Q: The site on this target, dihydrofolate reductase from Aeromicrobium, has a tryptophan in a loop, with lysine, arginine and glutamate close by. What does a binder need there? These are the starting sequences.

Target, dihydrofolate reductase: MTVTLVVAVGENGVIGRDGQMPWPRTGDQVQFKELTWGHPIIMGRTTYESIGRPLPGRTSIVLTRDPSWQAVPEVRVVHDVDAALAAARELDDEVFVIGGAQVYEELRSRRLADRMVVTHVALAPDGDAFFGAIDPGEWQESSREAYGGYDIAVYEHRDLQE
Starting binder, 93 residues: SEELLEELKERLSDFLDELEEKNRSLEGLGDREAKRQLKEFFMKFMDKQYKRFGNLPKLFVILDEVSDEFFRHFKSDNNIFDFDFNKLRAILQ

Here is the predicted structure of the unmutated complex.
């Protein structure tokens, strides 16, 4: 199973402020839908509540430490990353992870992410949530496409060959 | 505002007509190549609308409904030339 992180990041590494995206929408939502449609998506509870509904055409897997938290029946609620990945593997050979910062950090620190699709936003706003620097010694940029005000780049993990 | 909502609905209505005409013009290409070109045409337009209107919650919902319906049909096994553009137009009603 391929694990792909999907993230929009500012020039200063910022990804969020007060649980919200720290910039106006950049237009990358349609690329996100094209990429993820038909696949499972893992997210933290805060990210799910920010979206406010299950994403159509994708299977939402929501990670929370609260054992009493419930969502609508089509959402799969899990309580750790290993359970999230196990649930995704039962559905597909590809899974996307869409935040938040703690979920990204756990997957990266445990070397559980094979690929990253990164929207590089040409802004550096204040924020309180960050995405760690992308080390070119660990990650190979395999493609980059420019749009007005942002680039979308794909990174492959150099050592996670299965 | 109602003015921006009306503007977006007009832009989307005009675009859906162009999208349908574009799809017809792709007749003679194979299904895979026609899908690729139609997708590119759709995504290029929608990218601009999300950038302009996507920060207004009511307008974002409409953009989301249009793009969700497009990808629901586009990612199915159906032939692209059987695409029902009236399902997309119904969202604007």
């Amino acid at each position: 199973m391929t694990v792909t992180l999907v993230v929009a990041v500012g020039e200063n590494g910022v990804i969020g402020r007060d649980g919200q995206m720290p910039w106006p929408r950049t237009g990358d939502q349609v690329q996100f839908k094209e990429l993820t449609w038909g696949h499972p998506i893992i997210m933290g509870r805060t990210t799910y509540e920010s979206i406010g509904r299950p994403l159509p055409g994708r299977t939402s897997i929501v990670l929370t430490r609260d054992p009493s938290w419930q969502a609508v029946p089509e959402v799969r609620v899990v309580h750790d990353v290993d359970a999230a990945l196990a649930a995704a593997r039962e559905l597909d050979d590809e899974v996307f992870v869409i935040g938040g910062a703690q979920v990204y950090e756990e997957l990266r620190s445990r070397r559980l992410a094979d690929r990253m699709v990164v929207t590089h936003v040409a802004l550096a706003p204040d924020g309180d949530a960050f995405f760690g620097a992308i080390d070119p010694g660990e990650w190979q940029e395999s493609s980059r496409e420019a749009y007005g005000g942002y680039d979308i780049a794909v990174y492959e993990h150099r050592d996670l060959q299965e | 505002s109602e003015e921006l909502l009306e503007e977006l609905k007009e832009r989307l209505s005009d675009f859906l007509d162009e999208l349908e005409e574009k799809n017809r013009s792709l007749e003679g290409l194979g299904d895979r190549e026609a899908k690729r070109q139609l997708k590119e045409f759709f995504m290029k337009f929608m990218d601009k609308q999300y950038k302009r209107f996507g920060n207004l919650p009511k307008l974002f919902v409409i953009l989301d409904e249009v793009s969700d319906e497009f990808f629901r049909h586009f990612k199915s096994d159906n032939n692209i030339f059987d695409f029902d553009f009236n399902k997309l137009r119904a969202i604007l009603q």

A: Start with that tryptophan, the target's W37. Binder residues F71, D68 and K75, all on helix 3, pack on it. F71 also reaches the target's V30, K33 and E34, D68 pairs with the basic K33 and R53, and K75 pairs with the acidic E34. Helix 2 covers the rest: M43 and Y50 lie over the target's helix and the adjoining loop. Every structure and every binding outcome discussed here is computed from models of the two proteins together, not measured.

Q: Take L5I+R24N+Q49K+S67A first. Only S67, on helix 3, touches the target, packing on K33 and hydrogen-bonding to it. Does losing that hydroxyl matter?

A: Predicted affinity stays about level, so the starting design remains the baseline. A67 still packs on the target's K33 but can't hydrogen-bond through its side chain, and D64's backbone hydrogen bond to K33 goes too. The remaining packing may be enough, though four swaps together can't show that for any one of them.

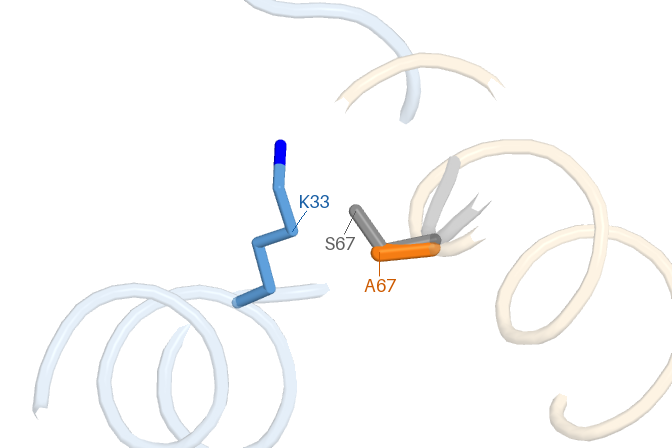
S67A beside the target's K33, with the old side chain in gray, the new one in orange and the target in blue. The close-ups each come from a single predicted structure, whose polar contacts are dashed; only those that persist from model to model count as bonds in the text.

Q: Next, S67G+F71L. S67 is as before, and F71 packs on the target's V30, K33, E34 and W37.

A: This is a far poorer predicted binder, and the baseline stands. The model no longer places the binder reliably, so there are no new contacts to read. Leucine is smaller than phenylalanine and not aromatic, which probably suits W37 less well, but the glycine arrives at the same time and may share the blame.

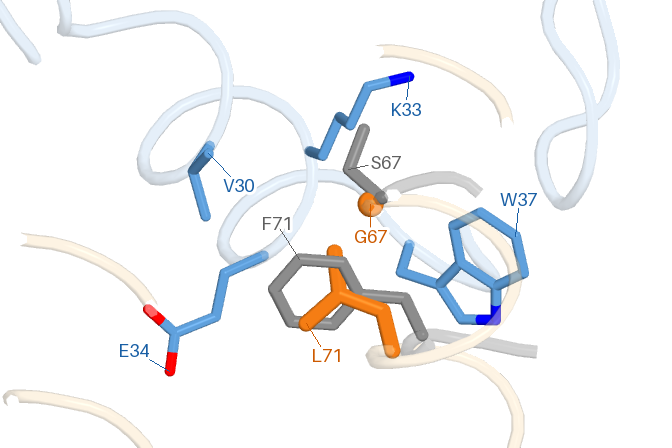
F71L and S67G near the target's V30, K33, E34 and W37.

Q: Then K39I alone. K39, on helix 2, packs on the target's E34 and forms a salt bridge with it. Can a greasy residue replace a charge pair?

A: The predicted effect is positive, and K39I joins the baseline. I39 makes only slight contact with E34, while K51 now packs on the target's Y150 and gives up its hydrogen bond to the backbone of G148. One plausible reading is that K75 already answers E34's charge, leaving a second lysine with little to add.

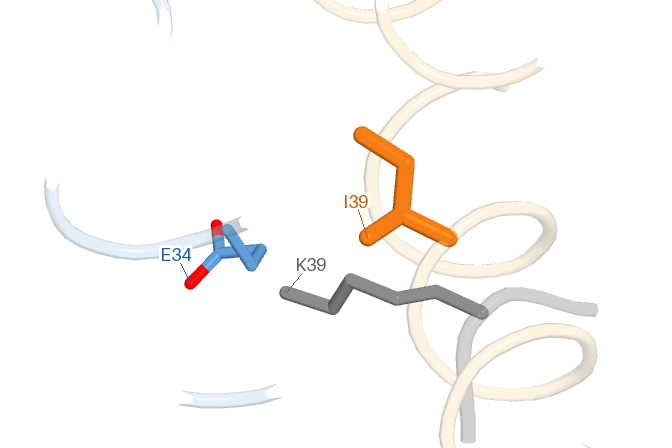
K39I beside the target's E34.

Q: With I39 in place, consider M43N+K51V+S67Y+K75D. M43 packs on the target's V30, Q31 and E34; K51 packs on Y150; S67 hydrogen-bonds to K33; K75 packs on E34 and W37, with a salt bridge to E34 and a hydrogen bond to its backbone.

A: Predicted affinity falls sharply, and the baseline is unchanged. The binder has no dependable placement in the model. K75D sets a negative charge where E34 is already negative, a likely source of repulsion, but any of the four could contribute.

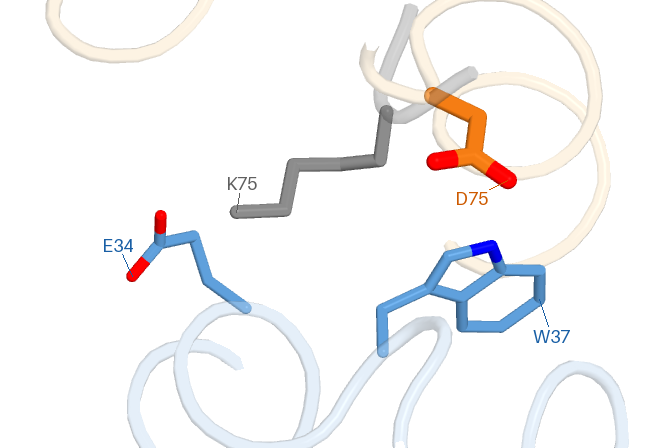
K75D laid onto the earlier design's pose, near the target's E34 and W37.

Q: What about M46R+Y50A+R72K+K75E? M46 lightly touches the target's V30, Y50 packs on Q29 and V30, R72 grazes W37, and K75 is as just described.

A: Again a much poorer predicted binder, so nothing carries forward. No trustworthy pose emerges. Y50A strips away an aromatic ring and K75E again puts an acid near the target's E34; either could plausibly hurt, and the combination doesn't separate them.

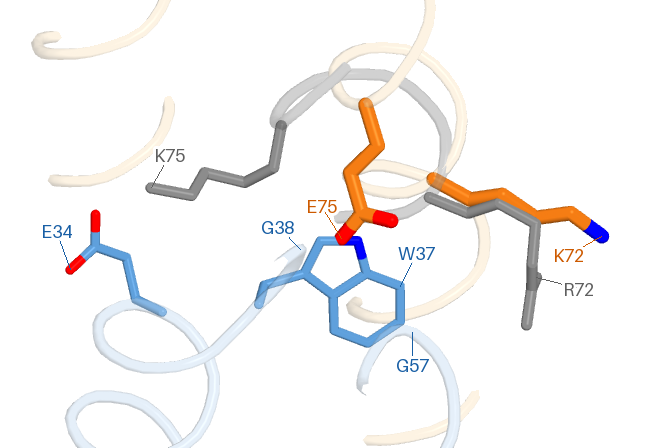
K75E and R72K laid onto the earlier design's pose, near the target's E34 and W37.

Q: Now a single swap, F60L. F60, at the start of helix 3, packs on the target's R25 and Q29.

A: No real change in predicted affinity, and the baseline keeps F60. L60 still packs on R25 but leaves Q29, K51 loses its packing on Y150, and D64 loses its salt bridge with R53. A nonpolar side chain of either shape seems to serve here.

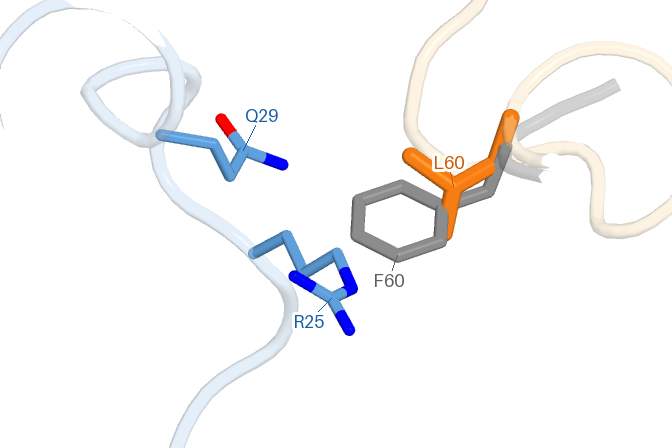
F60L near the target's R25 and Q29.

Q: I39K+D68N reverses the earlier swap at 39 and neutralizes D68. In the baseline I39 barely meets the target's E34, while D68 pairs with K33 and packs on W37 and P56.

A: The predicted effect is strongly negative, and the baseline holds. K39 recovers its packing and salt bridge with E34, but K75 loses its own salt bridge there. N68 keeps the packing and hydrogen-bonds to K33, without the charge to pair with it. That missing charge may matter, though the two swaps aren't separated.

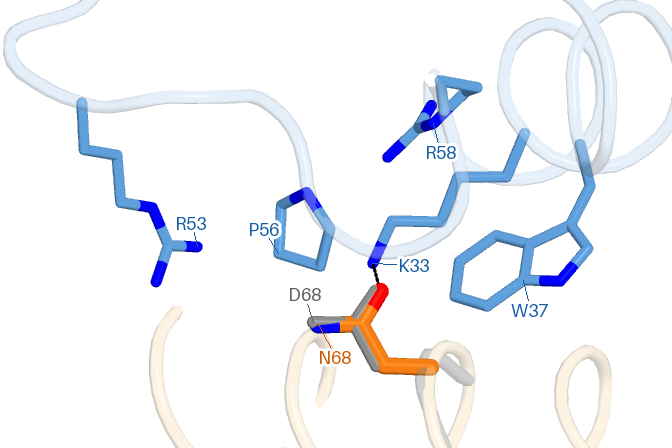
D68N near the target's K33, W37, R53, P56 and R58.

Q: G54Q, then, on its own. G54 closes helix 2 and only brushes the target's R25.

A: A far poorer predicted binder, despite that modest contact; G54 stays. The modeled complex loses its reliable placement. Glycine has no side chain, so glutamine's bulk may simply not fit at this spot.

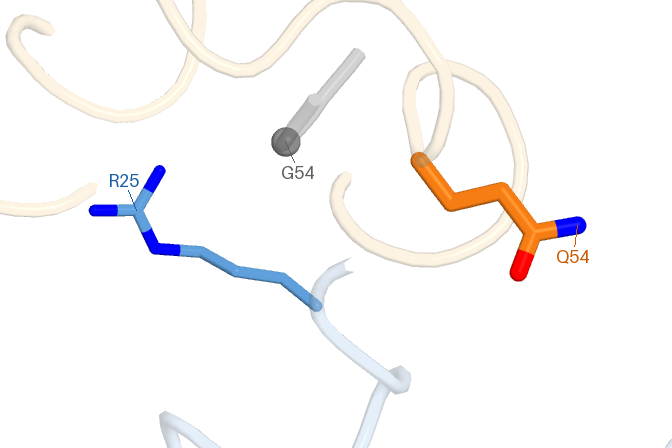
G54Q laid onto the earlier design's pose, near the target's R25.

Q: R72Q+K75L removes two positive charges. R72 touches the target's W37 lightly; K75 packs on E34 and W37 and binds E34 by salt bridge and backbone hydrogen bond.

A: Predicted affinity decreases, and neither swap is kept. Q72 and L75 both pack on W37, and L75 also packs on E34, so the contact surface survives. What goes is K75's charge pairing and hydrogen bonding with E34, a likely cost, although R72Q can't be excluded.

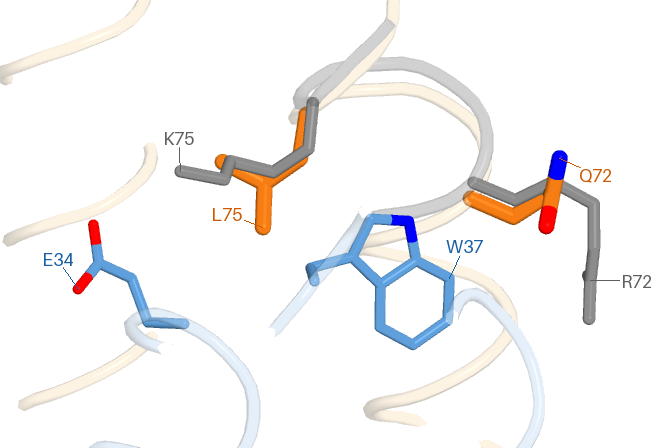
K75L and R72Q near the target's E34 and W37.

Q: F42L+G54D+F71L+K75R keeps a positive charge at 75. F42 lightly meets the target's V30, G54 brushes R25, and F71 and K75 hold their usual places around E34 and W37.

A: This, too, is a poorer predicted binder, and the baseline stays. The whole pose shifts. L42 packs on V30, D54 makes no steady contact, L71 keeps K33 and E34 but leaves V30 and W37, and R75 packs on W37 without its links to E34. Charge alone may not make arginine equivalent to lysine here, but with four swaps and a moved binder, that remains a guess.

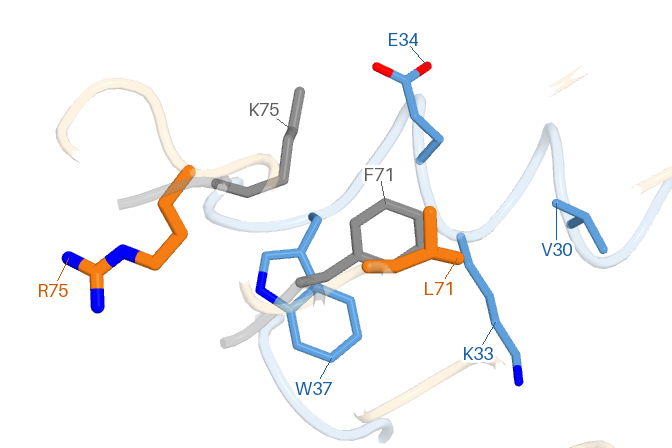
F71L and K75R near the target's V30, K33, E34 and W37.

Q: D47L alone? D47, on helix 2, hydrogen-bonds to the target's Q31.

A: Predicted affinity drops steeply, so D47 remains. The model finds no settled pose. Leucine can't make that hydrogen bond and is also bulkier and greasier; this swap alone doesn't say which difference counts.

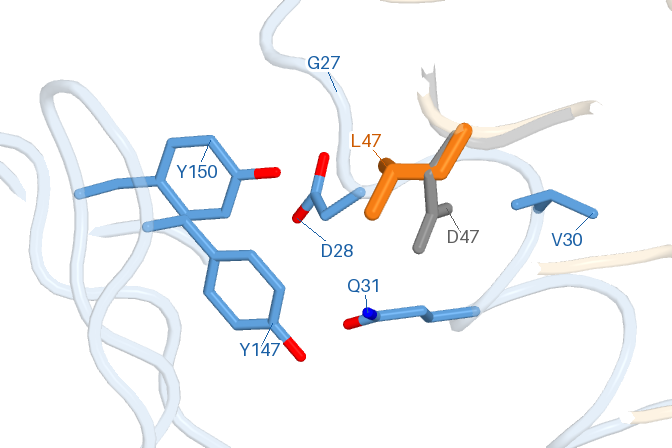
D47L laid onto the earlier design's pose, near the target's G27, V30, Q31 and Y150.

Q: And R72E, which flips a charge beside the target's W37, where R72 makes light contact?

A: Predicted affinity barely moves, and R72 is retained. E72 touches W37 just as lightly. With so little contact either way, the side chain's charge probably has little to act on.

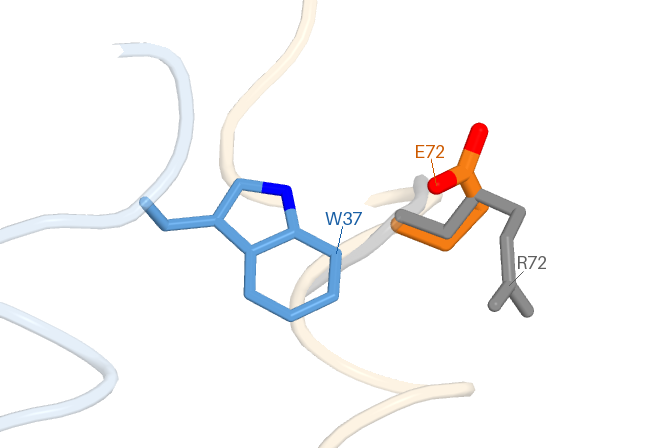
R72E beside the target's W37.

Q: D47S+Q49M+K51Q+F83L revisits 47 with a small polar residue. D47 hydrogen-bonds to the target's Q31, K51 packs on Y150, and the other two touch nothing steadily.

A: The variant is predicted to bind about as well as the baseline, which stands. S47 hydrogen-bonds to Y150 and to the backbone of G27, and Q51 packs on T26. Serine is small and can still hydrogen-bond, which may be why the site accepts it in this combination.

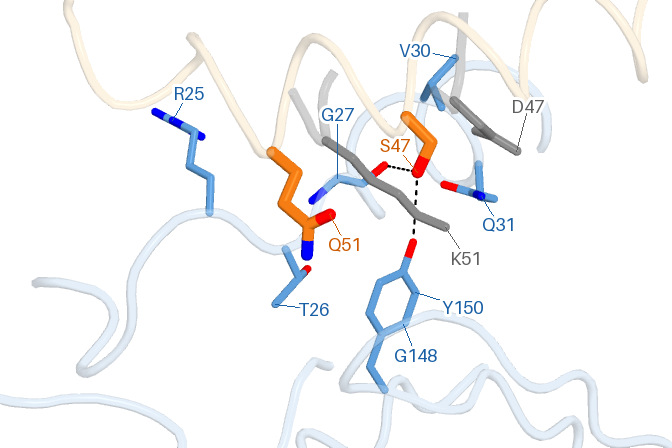
D47S and K51Q near the target's T26, G27, Q31, G148 and Y150.

Q: P57E+L63I changes two helix 3 residues that have no steady contact with the target. Can they matter?

A: The predicted effect is positive, and both swaps enter the baseline. E57 forms a salt bridge with the target's R25, I63 still touches nothing, and Y50 gains packing on G27 and a hydrogen bond to K33. The new pairing of opposite charges is the likeliest reason, though L63I isn't tested apart from it.

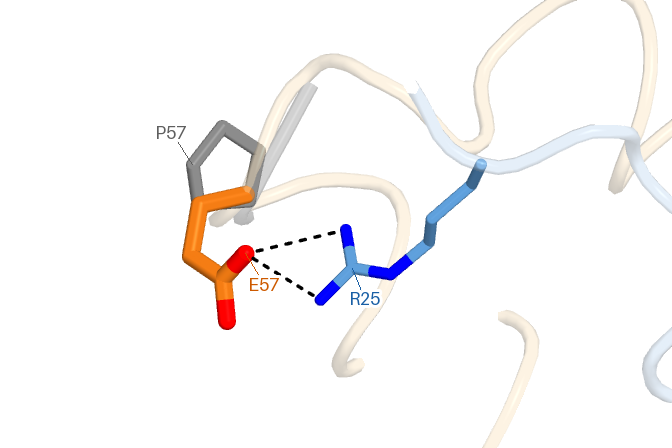
P57E near the target's R25.

Q: On that new baseline, try K51L+N55Q+D68M+F71D. K51 packs on the target's G27 and Y150 and hydrogen-bonds to Y150; N55 packs on R25 and hydrogen-bonds to its backbone; D68 pairs with K33; F71 covers V30, K33, E34 and W37.

A: A far poorer predicted binder, and the baseline is untouched. No pose can be relied on. F71D trades a large aromatic for a small charged group and D68M removes an acid facing K33, both plausible losses, but nothing here isolates them.

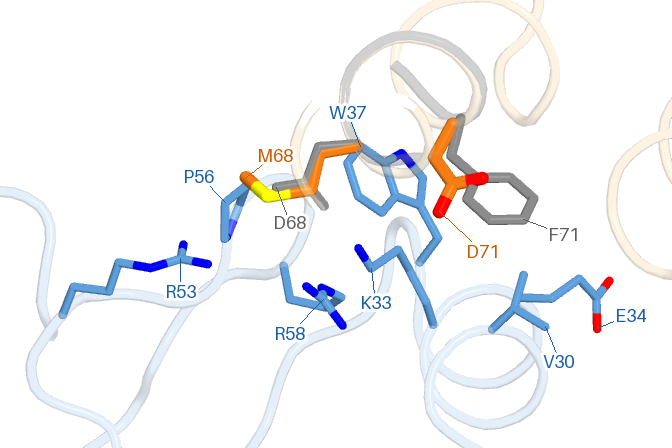
F71D and D68M laid onto the earlier design's pose, near the target's V30, K33, E34, W37 and R53.

Q: D47A+K48P+F60Y+F74A, then. D47 hydrogen-bonds to the target's Q31, F60 packs on R25 and Q29, and K48 and F74 make no steady contact.

A: Predicted affinity rises, and all four swaps join the baseline. A47 packs on G27, Y60 keeps R25 but not Q29, and P48 and A74 stay clear of the target. Elsewhere, I39 packs on E34, F42 on V30 and K51 on T26, while Y50 loses its contacts with G27 and K33. The contacts don't say which swap helps. Alanine can't replace D47's hydrogen bond either, so leucine's size is the likelier problem at 47.

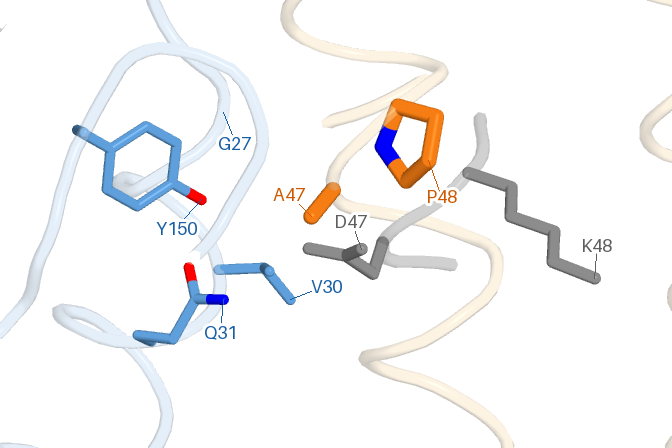
D47A and K48P near the target's G27, V30, Q31 and Y150.

Q: Last, K51A. K51 packs on the target's T26 and hydrogen-bonds to the backbone of G148.

A: Predicted affinity is essentially unchanged, so K51 stays. A51 still packs on T26 but loses the hydrogen bond, while D64 gains a backbone hydrogen bond to K33. The lysine's longer, charged side chain seems to add little here.

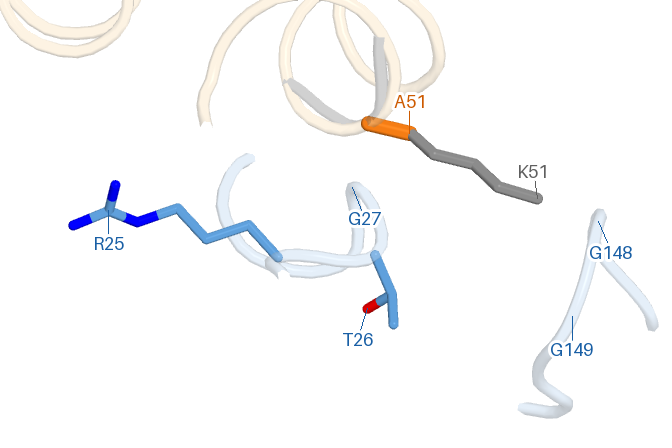
K51A near the target's T26, G27 and G148.

Q: So which design comes out best?

A: The baseline as it now stands: the start plus K39I+D47A+K48P+P57E+F60Y+L63I+F74A. It is predicted to bind far better than the starting design.

Best design: SEELLEELKERLSDFLDELEEKNRSLEGLGDREAKRQLIEFFMKFMAPQYKRFGNLEKLYVIIDEVSDEFFRHAKSDNNIFDFDFNKLRAILQ

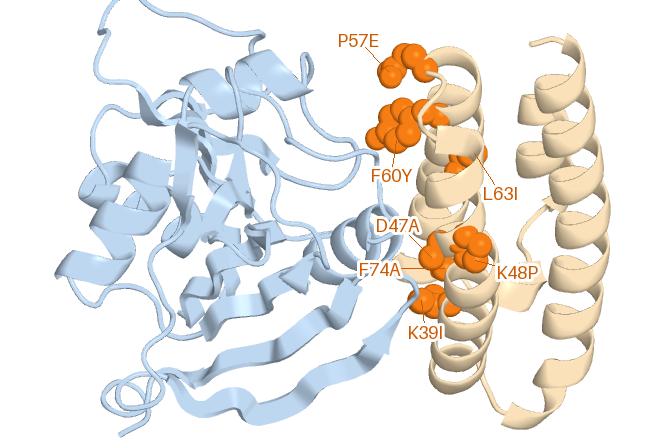
The whole final complex, with the target in pale blue, the binder in pale orange and the side chains that differ from the start as orange spheres.

Q: What does this target want from a binder?

A: The predictions favor a large aromatic at 71, against the target's V30, K33, E34 and W37, and a lysine at 75 for E34. Every replacement tried at either position does worse, though always alongside other swaps. An acid at 68 suits K33 and R53, with the same caveat; D64 pairs with both as well but is never varied. An acid at 57 looks useful against R25, though it arrives with L63I.

On helix 2, isoleucine is favored over lysine at 39, position 47 accepts small residues within combinations but not leucine, and 54 is best left as glycine. Positions 60, 72 and 51 look forgiving: F60L, R72E and K51A each change little when tested alone. Above all, avoid acids at 75, facing the target's E34, and bulk at 47 or 54. Whether any of these designs truly binds remains unknown.